The target is the MaoC family dehydratase from a Candidatus Helarchaeota archaeon.

Target sequence: MPTPVNVGIGDEIPPFSIKIDWPMYKKYNRLVHEINPLHFNEKYAQKLGYRTIVVAGVFTSSFFLRSILSWLKDPTHVTNYEIRFHDPVYLDDTITQRATVANKYEKEGKQIIEFDVWVENQDKQKVISGTATAFTEI

Starting minibinder sequence: MTFVEKTYNDFKKFLTPEQQEKLDKIYEKYKDDAEKFLESVVKLFGFGKIKPEDINLLGPINPKLIILFFALLNYVLGEWN

The two are predicted to dock like this:
Amino acid sequence: MPTPVNVGIGDEIPPFSIKIDWPMYKKYNRLVHEINPLHFNEKYAQKLGYRTIVVAGVFTSSFFLRSILSWLKDPTHVTNYEIRFHDPVYLDDTITQRATVANKYEKEGKQIIEFDVWVENQDKQKVISGTATAFTEI
Amino acid sequence: MTFVEKTYNDFKKFLTPEQQEKLDKIYEKYKDDAEKFLESVVKLFGFGKIKPEDINLLGPINPKLIILFFALLNYVLGEWN
Repeated sequence: MPTPVNVGIGDEIPPFSIKIDWPMYKKYNRLVHEINPLHFNEKYAQKLGYRTIVVAGVFTSSFFLRSILSWLKDPTHVTNYEIRFHDPVYLDDTITQRATVANKYEKEGKQIIEFDVWVENQDKQKVISGTATAFTEI
Repeated sequence: MTFVEKTYNDFKKFLTPEQQEKLDKIYEKYKDDAEKFLESVVKLFGFGKIKPEDINLLGPINPKLIILFFALLNYVLGEWN
């Protein structure tokens, strides 16, 4: 099999998609002890002007690096990231996390790869964008 | 090596001795229960109290702890291959 480091500037690595259903999101809310009703009470969210339950930004952020982490197979090789939130993500949305290689160079015996990263919903609206930096061994 | 064991070892690389001791106790108790391991780690590091604006924090918060939290969370949710 070829090495995972055969990527060039401008290339897109394989994306990651997930539908955010209630069983999954309810489990997340329990595990982090979510107390904000925006994230579990539809009527509360609707009174605030949202379409339905809003998915927590931290939950959506957990997928921001997902394609990169699958591609590298070692989370400790991601050294930095920056995340910007643009639009709400809602329960039952399907999000797709994508990344393209913005830069690639060698430093201290390691291959450094910089990514442009984003998350889009089913309507191709960019809900999250940003960057990530990772390394591989040469 | 299990995913929980690998994640435990990775977390320790970025922790103080006091934090390592607390994580050791969590691992001894929950090494065979990824959900309870995650839930305990969330409580230990306060990951459930992170606001979106804090996700990019520099300074005392080590971004590698956040990245490891994301990986463990994805694993527990059944989305890690």

Every structure and outcome below was computed, so each verdict reflects a model's assessment of the interface and not a laboratory measurement.

## Trial 1: Gly48→Val

Binder Gly48, in a loop, only grazed the target's Val32. With valine in its place, the modelled interface deteriorated. Val48 did rest against target Val32, and binder Glu35 and Leu38 reached target Leu31, so the contacts do not explain the loss. Possibly the loop needed a backbone shape that glycine adopts easily and a branched residue resists.

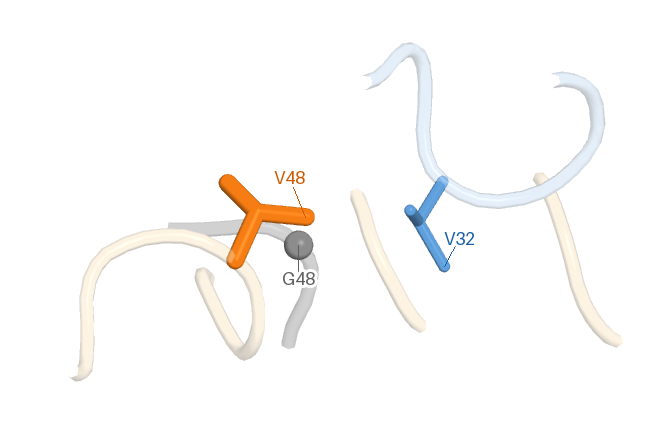
Gly48→Val beside target Val32, with the old side chain in gray, the new one in orange and target residues in blue. These views use one predicted model apiece and draw its polar contacts as dashes; only those that persist from model to model count as bonds in the text.

## Trial 2: Lys51→Gln, Phe70→Leu and Glu79→Arg

Binder Lys51, in a loop, brushed target Val58, while Phe70 in helix 5 lay against target Ser61 and Ser62. Glu79, in the final loop, touched target Ile18 and hydrogen-bonded to Arg66 through its backbone.

Together, the mutations were predicted to be severely damaging. Gln51 had no stable partner, Leu70 kept both serines, and Arg79 added target Phe16. Elsewhere, binder Ile67, Asn74 and Trp80 lost their packing against target Leu65, Phe63 and Arg66, respectively. Placing a positive charge near target Arg66 may have hurt, but no mutation can be blamed individually.

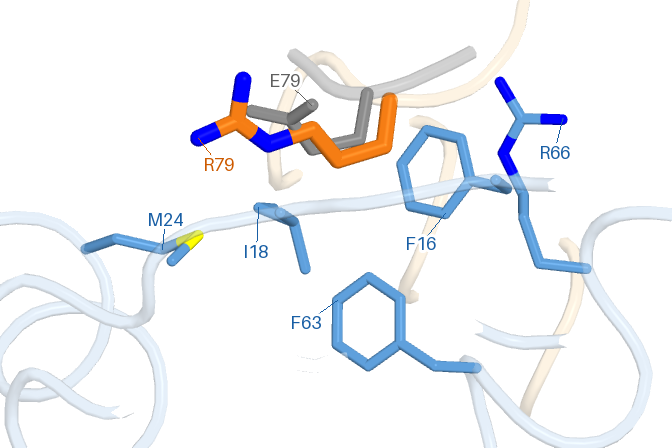
Glu79→Arg with target Phe16, Ile18, Met24, Phe63 and Arg66.

## Trial 3: Glu39→Trp

In helix 3, binder Glu39 formed a hydrogen bond with target His33. The tryptophan variant underperformed in silico. Its ring leaned on target Leu31 and His33, but the hydrogen bond disappeared, as did the contact between binder Lys64 and target Thr79. A small polar partner probably suited this histidine better than a bulky aromatic one.

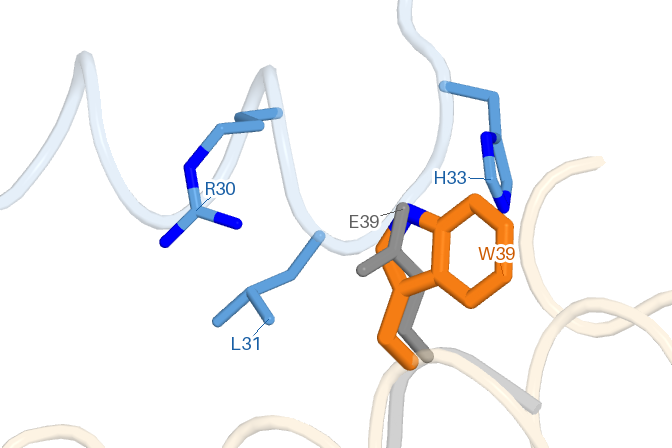
Glu39→Trp with target Arg30, Leu31 and His33.

## Trial 4: Ile67→Phe

Binder Ile67, in helix 5, nestled among target Leu65, Pro75, Val78 and Tyr81. Changing it to phenylalanine made the design less likely to bind, by the model. Phe67 exchanged target Pro75 for Thr79, and the binder lost both the salt bridge from Lys6 to target Asp74 and the backbone hydrogen bond from Val76 to target Lys27. The rigid ring may have fitted this hydrophobic patch only by shifting the binder.

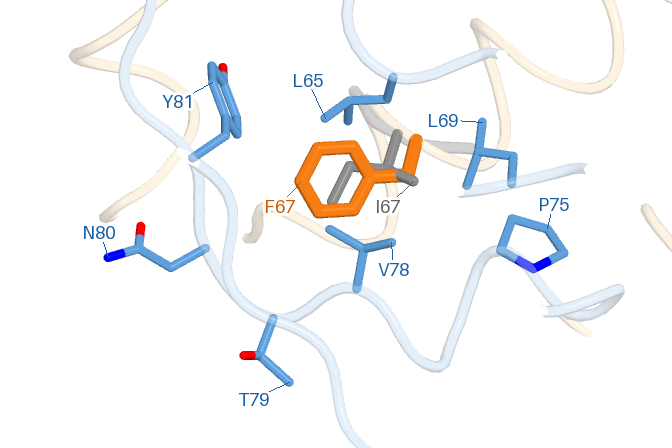
Ile67→Phe among target Leu65, Pro75, Val78, Thr79 and Tyr81.

## Trial 5: Leu68→Tyr

The next residue in the binder, Leu68, rested on target Pro75. Tyrosine here was predicted to be damaging. It retained Pro75 and extended to target Thr76, while binder Lys64 came away from target Thr79. These small changes offer no clear cause, although the larger, more polar ring may have been awkward to accommodate.

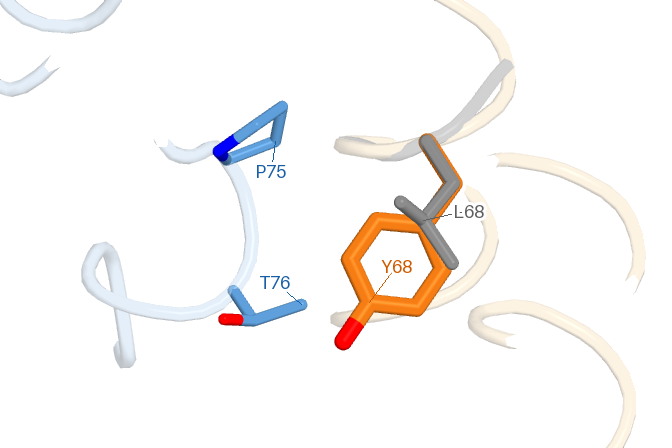
Leu68→Tyr beside target Pro75 and Thr76.

## Trial 6: Ile67→Asn

This mutation put a polar amide where binder Ile67 met target Leu65, Pro75, Val78 and Tyr81. The modelled interface deteriorated. Asn67 hydrogen-bonded to the target backbone at Pro75 and Val78, but gave up the packing against Leu65, Val78 and Tyr81. Binder Lys6 also lost its salt bridge, and Ile55 its backbone bond to target Tyr81. Taken with the phenylalanine result, this suggests that the patch needs both nonpolar character and a matching shape.

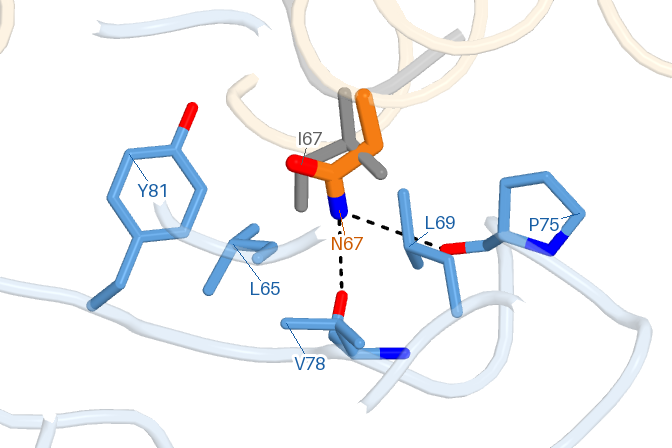
Ile67→Asn among target Leu65, Pro75, Val78 and Tyr81.

## Trial 7: Leu38→Ile

Binder Leu38, in helix 3, made only glancing contact with target Leu31. Isoleucine was predicted to be tolerated, with no real gain, so the parent sequence stayed. Ile38 sat more firmly against Leu31, while binder Ile67 slipped off target Pro75. Swapping similar hydrophobic residues at a marginal contact apparently mattered little.

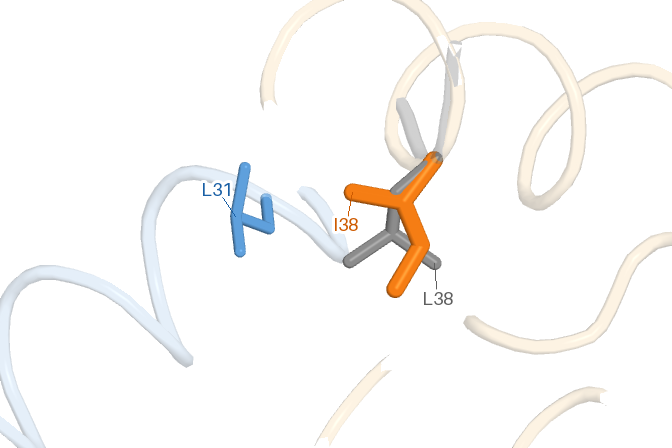
Leu38→Ile next to target Leu31.

## Trial 8: Pro63→Arg

Binder Pro63, in helix 5, hardly reached Thr79 and Tyr81 on a target strand. The arginine variant outperformed the parent sequence in silico and replaced it.

Arg63 formed a salt bridge with target Glu82, hydrogen-bonded to Asn80 and the Tyr81 backbone, and lay along Tyr81. Arginine suits such a site because its long stem can cover a ring while its charged tip reaches polar groups. These gains probably outweighed the contacts lost from binder Ile55, Lys64 and Ile67 to target Phe85, Thr79 and Pro75, respectively.

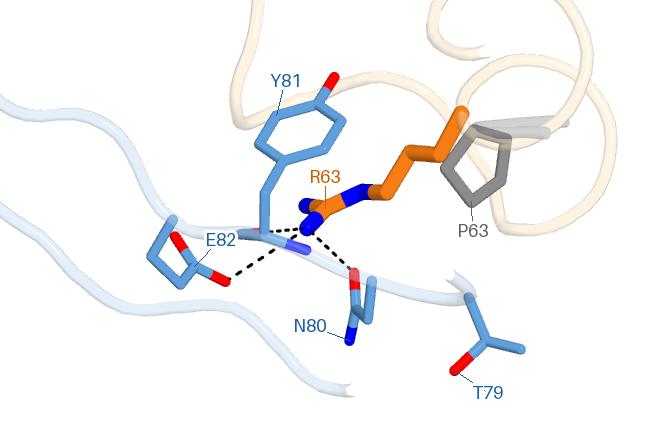
Pro63→Arg with target Thr79, Asn80, Tyr81 and Glu82.

## Trial 9: Lys13→His

In the parent sequence, now carrying Arg63, Lys13 of helix 1 just skimmed target Thr76. Histidine left the modelled interface about as good as before and was not kept. His13 had no lasting target contact, which suggests that the lysine had contributed little.

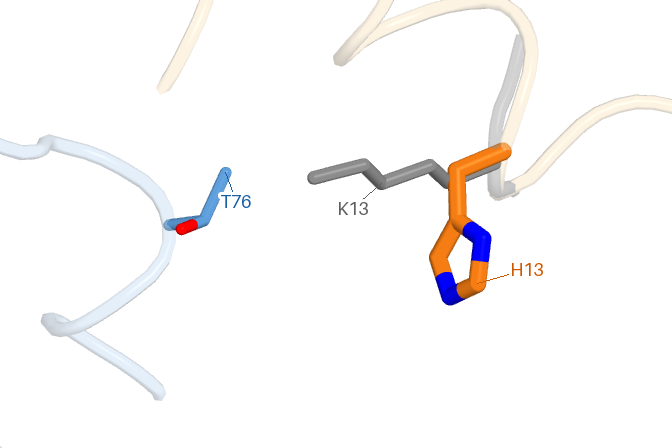
Lys13→His near target Thr76.

## Trial 10: Lys13→Thr, Leu68→Ile and Trp80→Phe

Binder Lys13 lay at the fringe of target Thr76, and Leu68 now only brushed target Pro75 and Thr76. Trp80, in the final loop, leaned on target Arg66 and Leu69.

The combination was predicted to be neutral and was not carried forward. Thr13 made no consistent contact, Ile68 stayed marginal, and Phe80 kept the tryptophan's partners while adding target Ser70. Binder Asn74 lost a hydrogen bond to target Arg66, which modest packing gains elsewhere may have offset.

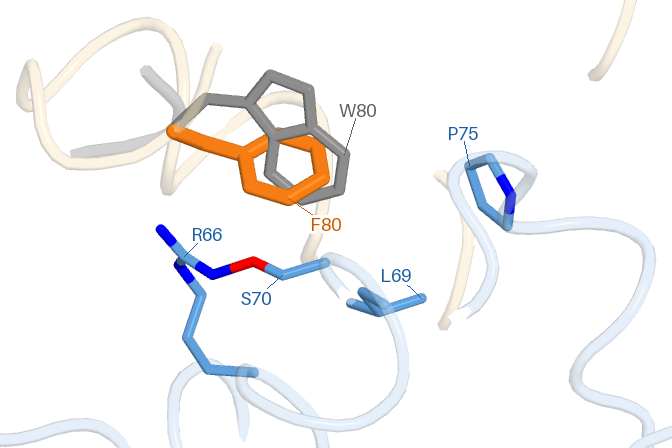
Trp80→Phe, one of this trial's mutations, with target Arg66, Leu69, Ser70 and Pro75.

## Trial 11: Trp80→Phe

Here binder Trp80, lying against target Arg66 and Leu69, was changed on its own. Phenylalanine was again predicted to be tolerated, and the parent sequence stood. Phe80 covered the same residues, although the bond from binder Asn74 to target Arg66 was again missing. A smaller aromatic ring seemed sufficient for the leucine and the arginine's stem.

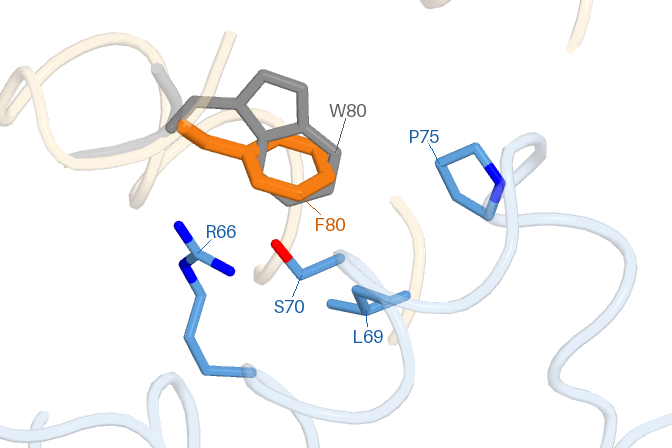
Trp80→Phe alone, with target Arg66, Leu69, Ser70 and Pro75.

## Trial 12: Phe70→Gly

This mutation removed the binder ring that covered target Ser61 and Ser62. By the model, the design was about as likely to bind as before, and glycine was not adopted. Gly70 scarcely touched Ser62. Binder Phe14, Lys64 and Ile67 picked up contacts, while Ile55, Ile66 and Ala71 lost some. The ring may have gained little from the small polar serines, or the rearrangement may have compensated for its removal.

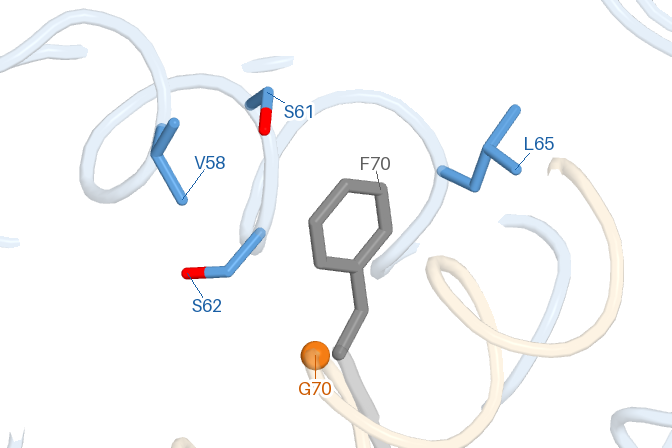
Phe70→Gly with target Val58, Ser61, Ser62 and Leu65.

## Trial 13: Phe70→Trp

Binder Phe70 was next given a larger ring over the same target serines. This variant performed on a par with the parent sequence in silico and was set aside. Trp70 additionally reached target Leu65, Tyr81 and Ile83, but binder Ile55 lost target Ile83 and Asn74 lost its bond to target Arg66. With both glycine and tryptophan tolerated, size at this position did not appear decisive.

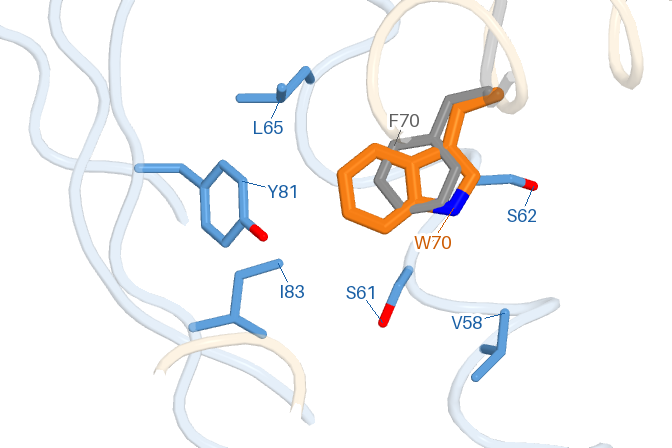
Phe70→Trp with target Ser61, Ser62, Leu65, Tyr81 and Ile83.

## Trial 14: Phe47→Trp, Asn74→Leu and Leu77→Phe

Binder Phe47, in a loop, grazed target Val58. In helix 5, Asn74 hydrogen-bonded to target Arg66 and the Ser62 backbone and touched Phe63, while Leu77 sat against target Met24, Lys27 and Phe59.

The modelled interface neither improved nor deteriorated appreciably, so none of these mutations was kept. Trp47 remained peripheral, Leu74 retained its neighbors without the hydrogen bonds, and Phe77 spread onto target Tyr28 and Leu31. Extra hydrophobic contact may have balanced the lost bonds, though the effects cannot be separated.

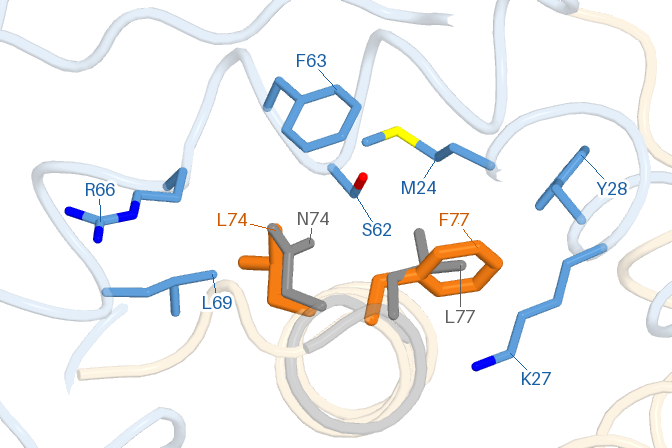
Leu77→Phe and Asn74→Leu with target Met24, Lys27, Tyr28, Ser62, Phe63 and Arg66.

## Trial 15: Lys64→Gln, Asn74→His and Glu79→Gln

Binder Lys64, in helix 5, was only loosely in touch with target Thr79. Asn74 had its hydrogen bonds to target Ser62 and Arg66, and Glu79 contacted target Ile18 and, through its backbone, Arg66.

This set was predicted to be advantageous, and all of it joined Arg63 in the parent sequence. Gln64 hydrogen-bonded to the backbone of target Val78. His74 bonded to target Ser62 and Arg66 while fitting against both and Phe63. Gln79 kept the glutamate's contacts and added target Met24. Side chains able to combine hydrogen bonding with close packing plausibly suited this mixed surface, but the credit belongs to the group.

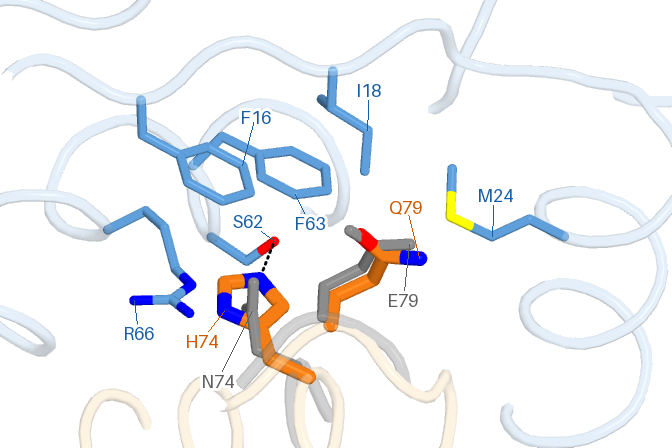
Asn74→His and Glu79→Gln with target Ile18, Met24, Ser62, Phe63 and Arg66.

## Trial 16: Ile67→Met, Phe70→Tyr and His74→Leu

All these binder positions lie in helix 5. Ile67 occupied the patch of target Leu65, Pro75, Val78 and Tyr81, Phe70 covered target Ser61 and Ser62, and His74 bonded to target Ser62 and Arg66.

The variant underperformed the updated parent sequence in silico. Met67 added target Leu69 and Tyr70 kept the serines, but Leu74 could not make the histidine's hydrogen bonds. Binder Arg63 also lost its salt bridge to target Glu82. The missing polar interactions may account for the decline, although leucine at position 74 had been tolerated in another combination and cannot be singled out.

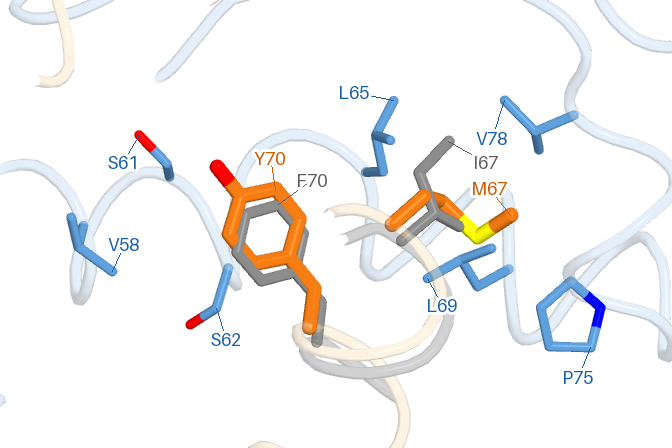
Ile67→Met and Phe70→Tyr with target Ser61, Ser62, Leu65, Leu69, Pro75 and Val78.

## Trial 17: Asn56→Tyr

Binder Asn56, in helix 4, lay against target Glu82 and Ile83 and hydrogen-bonded to the Ile83 backbone. With tyrosine there, the design was less likely to bind, by the model. Tyr56 found no stable contact, and the binder also lost the Arg63 salt bridge and the His74 bond to target Arg66. A short amide can pair with a strand's backbone where a large ring probably cannot fit.

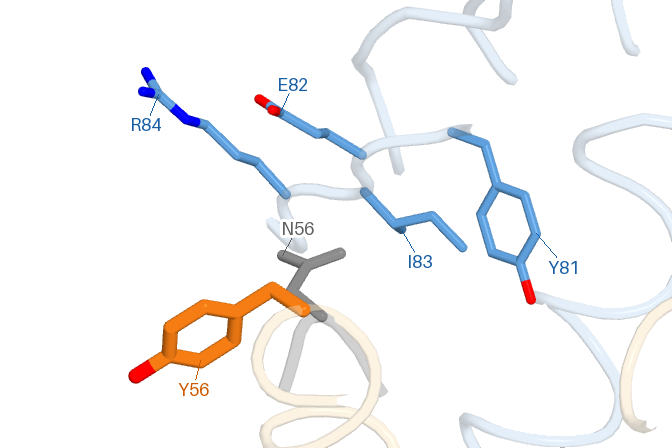
Asn56→Tyr with target Tyr81, Glu82, Ile83 and Arg84.

## The overall best design

The best design came from trial 15 and carried Pro63→Arg, Lys64→Gln, Asn74→His and Glu79→Gln. It far outperformed the starting design in silico, and its interface was predicted with confidence.

Final sequence: MTFVEKTYNDFKKFLTPEQQEKLDKIYEKYKDDAEKFLESVVKLFGFGKIKPEDINLLGPINRQLIILFFALLHYVLGQWN

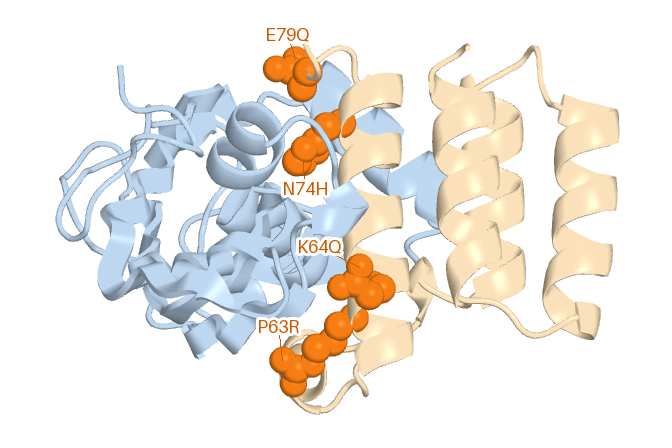
The whole final complex, with the target in pale blue, the binder in pale orange and side chains that differ from the start as orange spheres.

## What this target wants

The predictions favor polar partners along the target strand from Asn80 to Ile83: a short amide at binder position 56 and arginine at 63, the only mutation that helped on its own. Beside them, the hydrophobic patch of target Leu65, Pro75, Val78 and Tyr81 was best served by binder Ile67.

Around target Ser62, Arg66 and Val78, the model preferred binder His74, Gln79 and Gln64 as a set. Binder Leu77 supplied hydrophobic contact with target Met24 and Phe59, and either tryptophan or phenylalanine at binder position 80 covered target Arg66 and Leu69. Binder Lys6 paired with target Asp74, and Glu35 with target Lys27 and Arg30, though neither was varied. Binder positions 13, 38 and 70 accepted the single substitutions tried.

The predictions argue against bulky aromatics at binder positions 39, 56, 67 and 68, asparagine at 67, and valine in place of Gly48. Added bulk alone never improved the modelled interface, whereas both advances brought new hydrogen bonds and left Ile67 in its hydrophobic patch.